# A two-helix minibinder on the basic helical face of a response regulator

The surface in question lies on a response regulator from an unclassified *Tardiphaga*, a member of a family that relays signals in bacteria. Two stretches of the target form it. One is a helix, from Lys33 to Arg45, that alternates greasy side chains (Val34, Met37, Ile38, Ile42) with basic ones (Lys33, Arg41, Arg45). The other is a loop, Lys129 to Asp132, running into a second helix that carries Leu133, Ala134 and Arg137. Ile32 sits just before the first helix.

Target sequence: MFANGSPEKSSVARPGHLEDNDAPRLLVIDDIKVHRMIICRIAERAGLNPVEADGCAAVISVLSVASYCGATLDLSLGERAGTEVLSELARYDFRAPIIIISGSDPRTAEEARQMGIALGLDMREPVPKPADLASLRRRFVELRATAEIGLRS

The binder is a 70-residue minibinder that lays two helices, here called helix 1 and helix 2, across this face.

Starting binder sequence: DRAEFLDILIELKPELARKHRRVIRRILRNARRKGASAEEAERAIGEVDREFRKDLRVLRLFRRRAERSQ

Nothing here was tested at the bench: the structures and the effects on binding alike are a model's predictions. Each round altered the running best, and a variant replaced it only if it was predicted to bind better.

## Round 1: Asp55 to Val

Asp55, on the binder's helix 2, formed a salt bridge with the target's Lys33 and packed against Val34. The substitution put a greasy, branched side chain there.

So, the Asp55 to Val variant versus the running best: it was predicted to bind much weaker, and the start was kept. The model gave no reliable placement for Val55, but the likely reason is the loss of a polar group beside Lys33.

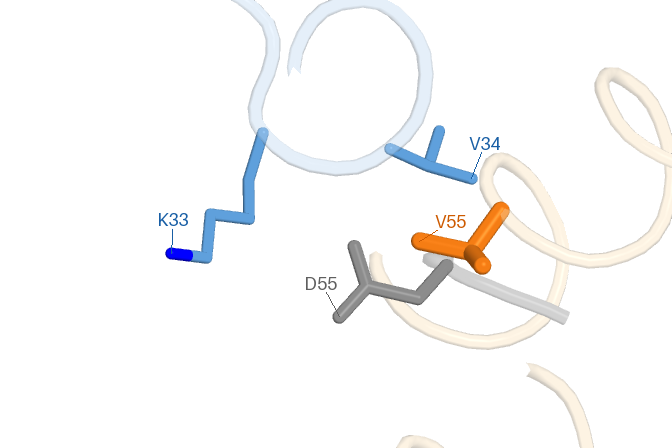
Close-up of Asp55 to Val beside the target's Lys33 and Val34, with the old side chain in gray, the new one in orange and the target's residues in blue. In every panel, a dashed line is a polar contact in that particular model; the text follows the consensus of the predictions, so the two can differ.

## Round 2: Glu4 to Asp and Leu12 to Phe

Both sites are on helix 1. Glu4 packed on the target's Arg45 and formed salt bridges with Arg45 and Arg137; Leu12 sat against Met37, Ile38 and Arg41.

Against the running best, the double variant lost on predicted affinity and was dropped. Its interface was not modelled confidently. Asp is shorter than Glu and Phe bulkier than Leu, so either could have disturbed the fit; the round cannot separate them.

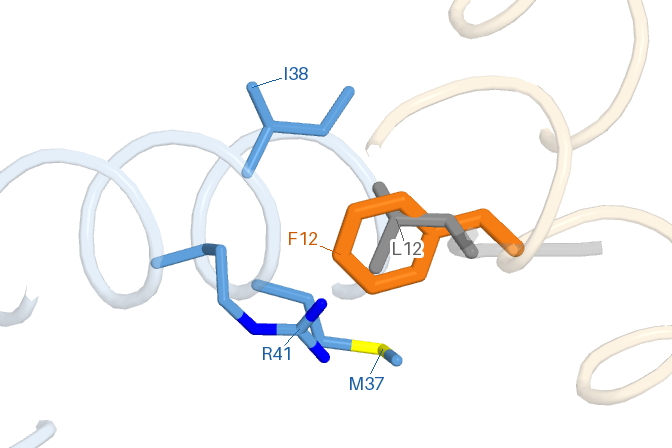
Close-up of Leu12 to Phe with the target's Met37, Ile38 and Arg41.

## Round 3: Glu4 to Asp, Glu11 to Asp, Glu15 to Tyr and Leu59 to Met

Three helix 1 acids changed together with one helix 2 residue. Glu4 bridged Arg45 and Arg137, Glu11 bridged Arg41 and Arg45, and Glu15 bridged Arg41 while packing on Met37. Leu59 made only slight contact with Val34.

Note re this quadruple substitution: it was predicted to weaken affinity for the target by a large margin, and the running best stood. No dependable contacts came with the result. Tyr15 has no negative charge to offer Arg41, which may have contributed, but the four changes cannot be told apart.

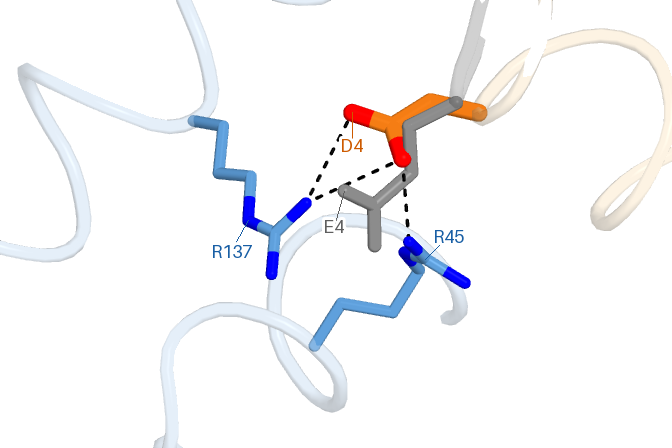
Close-up of Glu4 to Asp with the target's Arg45 and Arg137.

## Round 4: Leu16 to Gln and Asp55 to Lys

Leu16, on helix 1, packed on the target's Val34 and Met37. Asp55, across on helix 2, still held its salt bridge with Lys33.

So, this pair versus the running best: the variant was modelled as binding far weaker, and it was discarded. The new contacts could not be placed with confidence. Lys55 would bring positive charge toward Lys33, and Gln16 would put a polar group among greasy neighbors; both probably hurt, in unknown proportion.

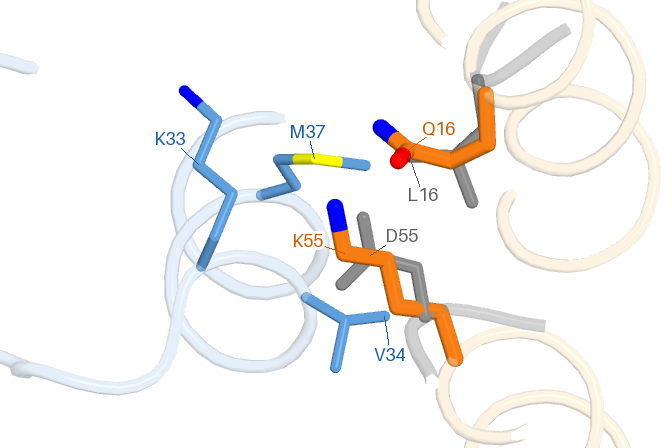
Close-up of Leu16 to Gln and Asp55 to Lys with the target's Lys33, Val34 and Met37.

## Round 5: Glu15 to Gln

Glu15 packed on the target's Met37 and paired with Arg41. Gln is nearly the same size but neutral.

Against the running best, the Glu15 to Gln variant lost on computed affinity, so Glu15 stayed. The pose was uncertain, yet with size almost unchanged, the missing negative charge opposite Arg41 is the likeliest cause.

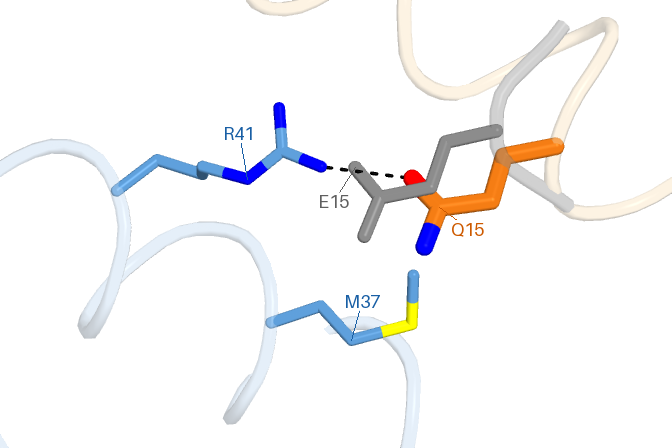
Close-up of Glu15 to Gln with the target's Met37 and Arg41.

## Round 6: Glu4 to Asp and Glu11 to Leu

Glu4 and Glu11 together engaged three target arginines: Arg45 and Arg137 from position 4, Arg41 and Arg45 from position 11.

Note re this pair: it was expected to weaken affinity for the target, and it was not carried forward. Asp4 was left with a glancing contact to Arg45, and Leu11 held nothing consistently. Less acidic contact with the arginines probably explains the loss, though not which substitution mattered more.

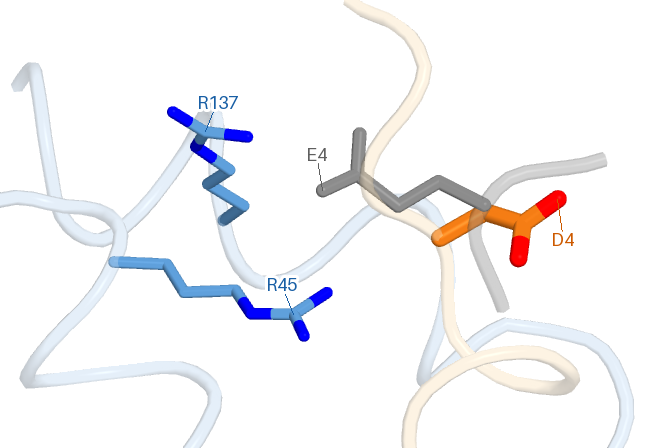
Close-up of Glu4 to Asp with the target's Arg45 and Arg137.

## Round 7: Phe62 to Trp

Phe62, on helix 2, packed against the target's His35, Ile38, Pro130 and Leu133.

So, the Phe62 to Trp variant versus the running best: it was predicted to bind tighter, and it became the new running best. Trp62 kept all four contacts and added Lys129 and Ala131. Elsewhere Phe5 reached Arg137, Leu9 reached Leu133 and Arg65 reached Asp132, while Glu11 lost its salt bridge with Arg41. The larger aromatic surface probably accounts for the gain.

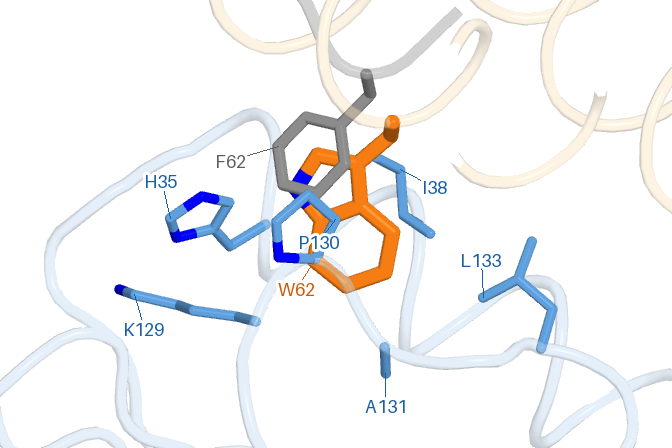
Close-up of Phe62 to Trp with the target's His35, Ile38, Lys129, Pro130, Ala131 and Leu133.

## Round 8: Lys19 to Met and Arg26 to Lys

Lys19, on helix 1, only grazed the target's Met37. Arg26, farther along the same helix, had no lasting contact.

Against the running best, the double variant won on predicted affinity, and both substitutions were carried forward. Met19 now packed on Lys33, Asp7 bridged Arg45 and Ile8 reached Ile42; Lys26 still touched nothing. Removing a positive charge near Lys33 is a plausible reason, but position 19 was not tested alone.

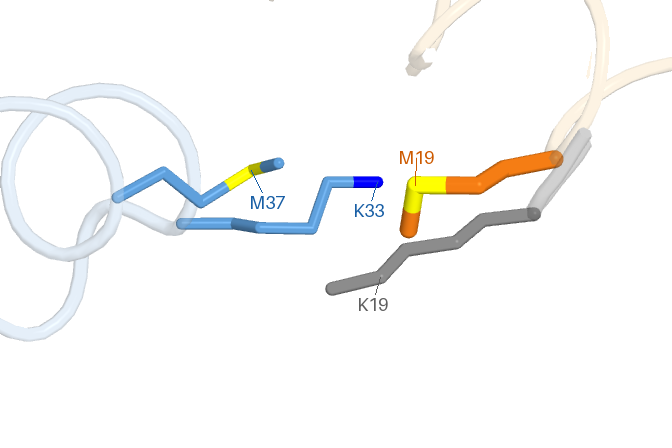
Close-up of Lys19 to Met with the target's Lys33 and Met37.

## Round 9: Leu16 to Phe

Leu16 still sat against the target's Val34 and Met37.

Note re Leu16 to Phe: it was predicted to weaken affinity for the target severely, and Leu16 was retained. Phe16 kept both contacts and added Lys33, while Asp7 lost its bridge to Arg45 and Ile8 its contact with Ile42. The contact list alone does not explain so large a drop; the ring may simply be too bulky here.

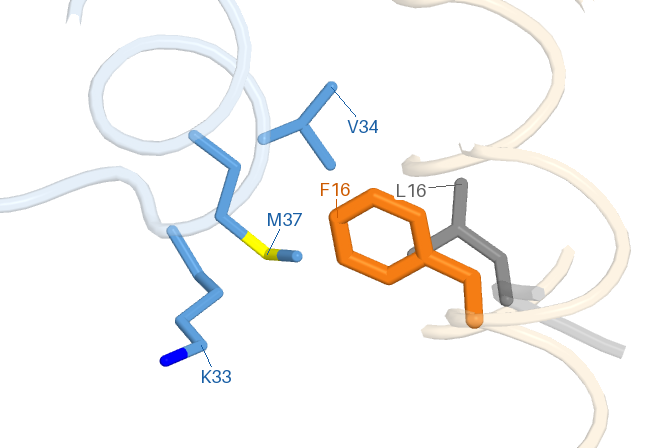
Close-up of Leu16 to Phe with the target's Lys33, Val34 and Met37.

## Round 10: Lys34 to Glu

Lys34, on helix 1, had no steady contact with the target.

So, the Lys34 to Glu variant versus the running best: they were predicted to bind about the same, and the running best was unchanged. Glu34 touched nothing either, so even a reversal of charge had little to act on.

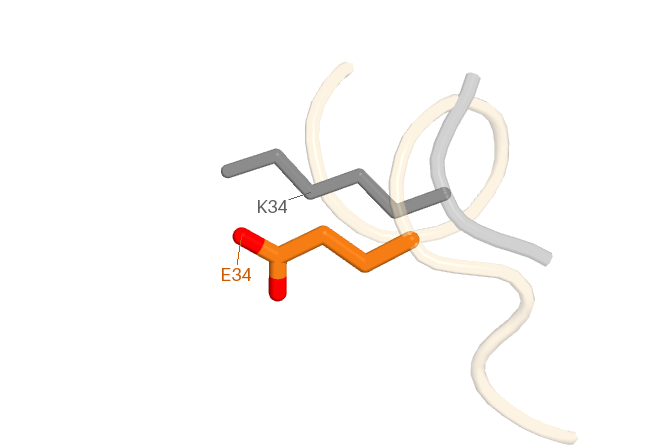
Close-up of Lys34 to Glu, with no target residue near enough to be drawn.

## Round 11: Phe5 to Tyr and Ile8 to Glu

On helix 1, Phe5 packed on the target's Ile42, Leu133, Ala134 and Arg137, and Ile8 on Arg41, Ile42 and Arg45.

Against the running best, this pair lost on modelled affinity and was set aside. Tyr5 kept every contact. Glu8 gained salt bridges with Arg41 and Arg45 but gave up its packing, and Asp7 lost its bridge to Arg45. The lost greasy contact at position 8 may have outweighed the new charge pairs.

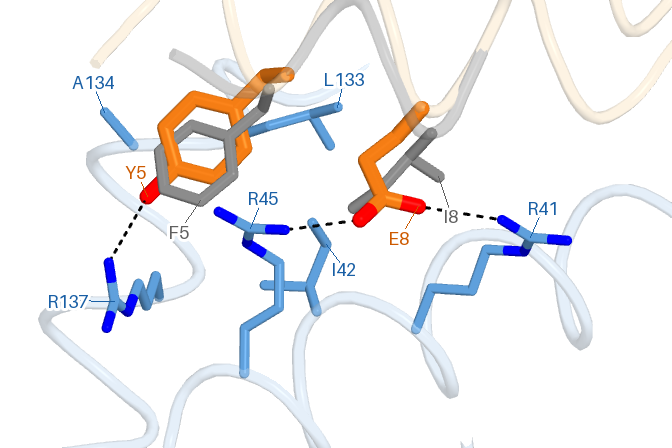
Close-up of Phe5 to Tyr and Ile8 to Glu with the target's Arg41, Ile42, Arg45, Leu133, Ala134 and Arg137.

## Round 12: Phe5 to Leu, Leu16 to Ile, Asp55 to Asn and Leu61 to Met

Phe5 and Leu16 kept the packing already described, Asp55 bridged Lys33 and packed on Val34, and Leu61, on helix 2, brushed Pro130.

Note re this quadruple substitution: it was expected to leave affinity for the target roughly as it was, and it was not adopted. Leu5 gave up Ile42, Ile16 gave up Met37, and Asn55 kept Val34 but not the salt bridge. Met61 packed on Pro130 and Met19 on Met37, while Asp7 released Arg45. Gains and losses may have offset each other.

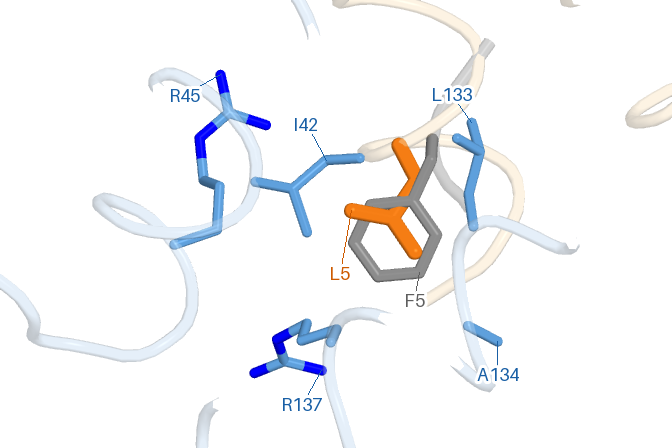
Close-up of Phe5 to Leu with the target's Ile42, Arg45, Leu133, Ala134 and Arg137.

## Round 13: Phe5 to Asp, Met19 to Glu, Asp55 to Asn and Trp62 to Tyr

Phe5 and Trp62 were broad packing residues, Trp62 also hydrogen-bonding to His35. Met19 packed on Lys33, and Asp55 bridged it.

So, this variant versus the running best: the two were predicted to bind about equally, and the running best stayed. Asp5 bridged Arg45 and Arg137, Glu19 bridged Lys33, and the side chain of Asn55 hydrogen-bonded to the backbone of Val34. Tyr62 lost Lys129 but bonded to the backbone of Ala131. Asp7 lost Arg45, and Leu16 lost Met37. New polar contacts perhaps made up for lost packing.

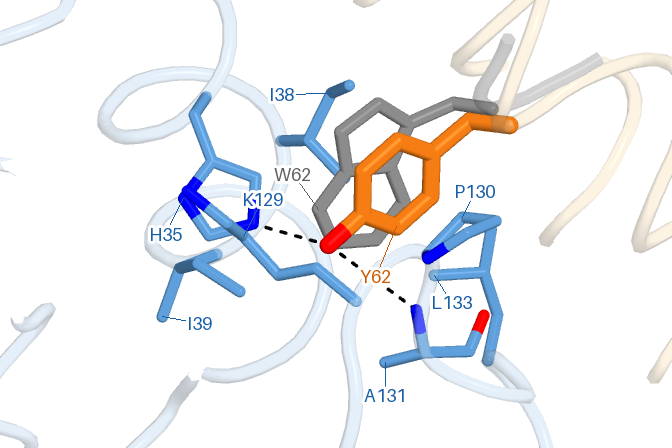
Close-up of Trp62 to Tyr with the target's His35, Ile38, Ile39, Lys129, Pro130, Ala131 and Leu133.

## Round 14: Asp7 to Leu, Leu9 to Phe, Glu15 to Asp and Leu61 to Phe

Asp7 bridged the target's Arg45, Leu9 packed on Ile38 and Leu133, Glu15 bridged Arg41, and Leu61 skimmed Pro130.

Against the running best, the quadruple variant lost heavily on predicted affinity and was rejected. Leu7 scarcely met Arg45, as expected without a charge. Phe9 and Asp15 held their predecessors' contacts, and Phe61 packed on Pro130. Contacts from Arg65 and Ser69 to Asp132 disappeared. These shifts do not clearly account for the size of the drop.

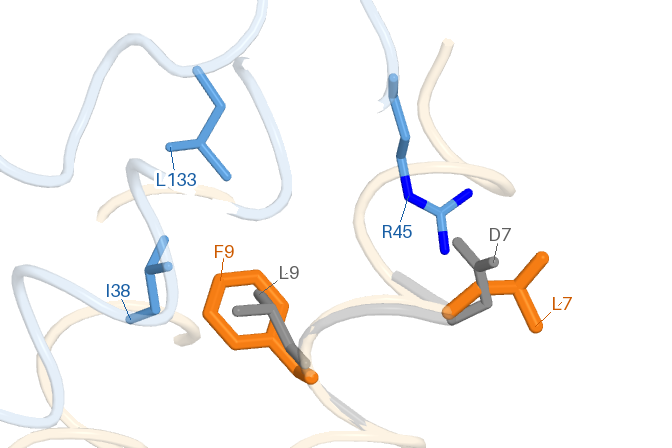
Close-up of Leu9 to Phe and Asp7 to Leu with the target's Ile38, Arg45 and Leu133.

## Round 15: Val23 to Glu, Glu47 to Gly, Asp55 to Asn and Val58 to Ile

Val23, on helix 1, and Glu47, on helix 2, had no steady contact. Asp55 bridged Lys33 and packed on Val34; Val58 packed on Val34 and His35.

Note re this quadruple substitution: it was predicted to improve affinity for the target, and all four changes were carried forward. Glu23 bridged Lys33, the Asn55 side chain hydrogen-bonded to the backbone of Val34, and Ile58 added Ile32. Met19 gained Met37 and Leu59 gained Val34, while Asp7 and Ile8 lost Arg45 and Ile42 respectively. Gly47 touched nothing. The new charge pair and larger greasy side chain are plausible contributors, but credit cannot be divided.

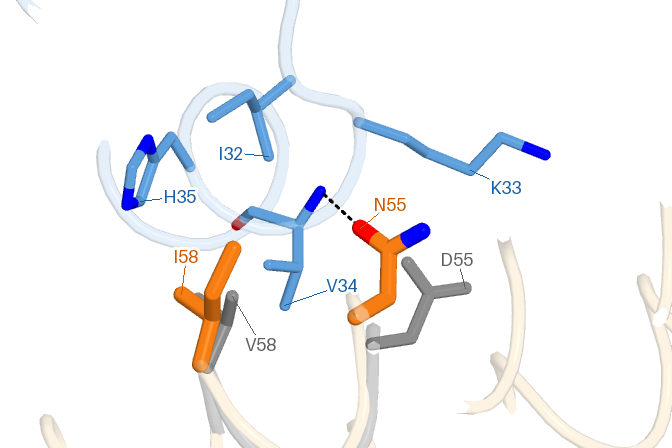
Close-up of Val58 to Ile and Asp55 to Asn with the target's Ile32, Lys33, Val34 and His35.

## Round 16: Leu16 to Ala and Leu59 to Ile

Leu16 packed on the target's Val34 and Met37, and Leu59, on helix 2, on Val34.

So, this pair versus the running best: the variant was predicted to bind much weaker and went no further. Ala16 reached nothing, while Ile59 kept Val34. Asn55 lost its hydrogen bond, although Asp7 regained Arg45 and the backbone of Glu4 bonded to it. Ala is probably too small to fill Leu16's place.

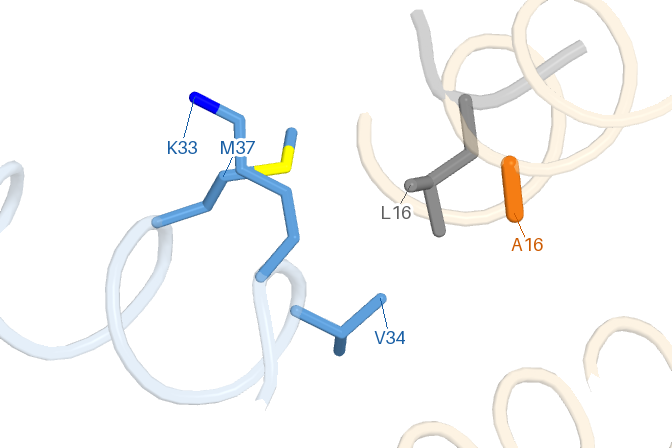
Close-up of Leu16 to Ala with the target's Lys33, Val34 and Met37.

## Round 17: Lys54 to Arg

Lys54, on helix 2, packed on the target's Ile32.

Against the running best, the Lys54 to Arg variant tied on predicted affinity, and Lys54 was kept. Arg54 made the same contact and carried the same charge, which fits the lack of change.

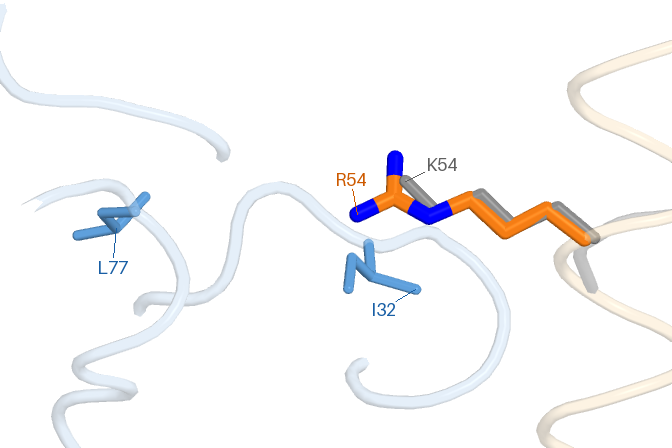
Close-up of Lys54 to Arg with the target's Ile32 and Leu77.

## The final design

The overall best was the variant from round 15, carrying Trp62, Met19, Lys26, Glu23, Gly47, Asn55 and Ile58. It was predicted to bind far better than the start, with a confidently modelled interface.

Final binder sequence: DRAEFLDILIELKPELARMHRREIRKILRNARRKGASAEEAERAIGGVDREFRKNLRILRLWRRRAERSQ

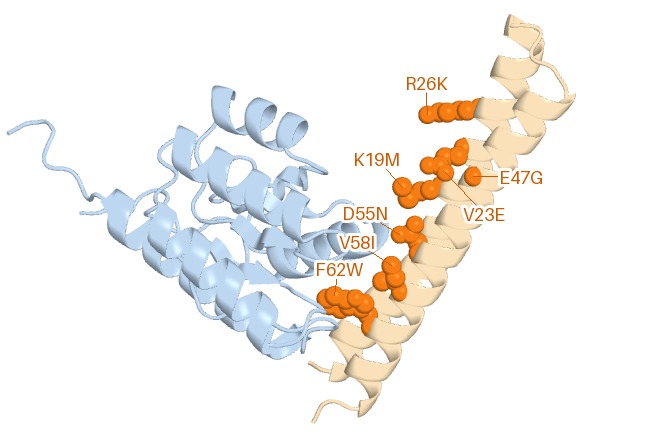
The whole final complex, with the target in pale blue, the binder in pale orange and the side chains that differ from the start as orange spheres.

## What this target wants from a binder

The predictions favored a greasy core flanked by acids. Position 16 called for a mid-sized aliphatic side chain: Leu served best, Ile was tolerated among other changes, Phe did badly alone, and Gln and Ala appeared only in pairs that failed. Position 62 wanted a broad aromatic. Trp beat Phe directly, and Tyr held level in a mixed variant.

Near the target's arginines, Glu15 was the best-supported acid, since neutral Gln alone cost affinity. Keeping Glu4 and Glu11 looks prudent, but their replacements were never tested singly. Beside Lys33 and Val34, position 55 needed a polar side chain: Val was harmful, Asn was accepted in company, and Lys failed alongside Gln16.

The evidence is softer elsewhere. Met19, Glu23 and Ile58 arrived in favorable combinations, and Ile8 seems better left greasy. Position 5 tolerated Leu and even Asp within mixed variants. Lys34 and Lys54 had room to vary. Above all, the predictions advise against judging a substitution by its contact count: Phe16 touched more of the target than Leu16 and was still predicted to bind far worse.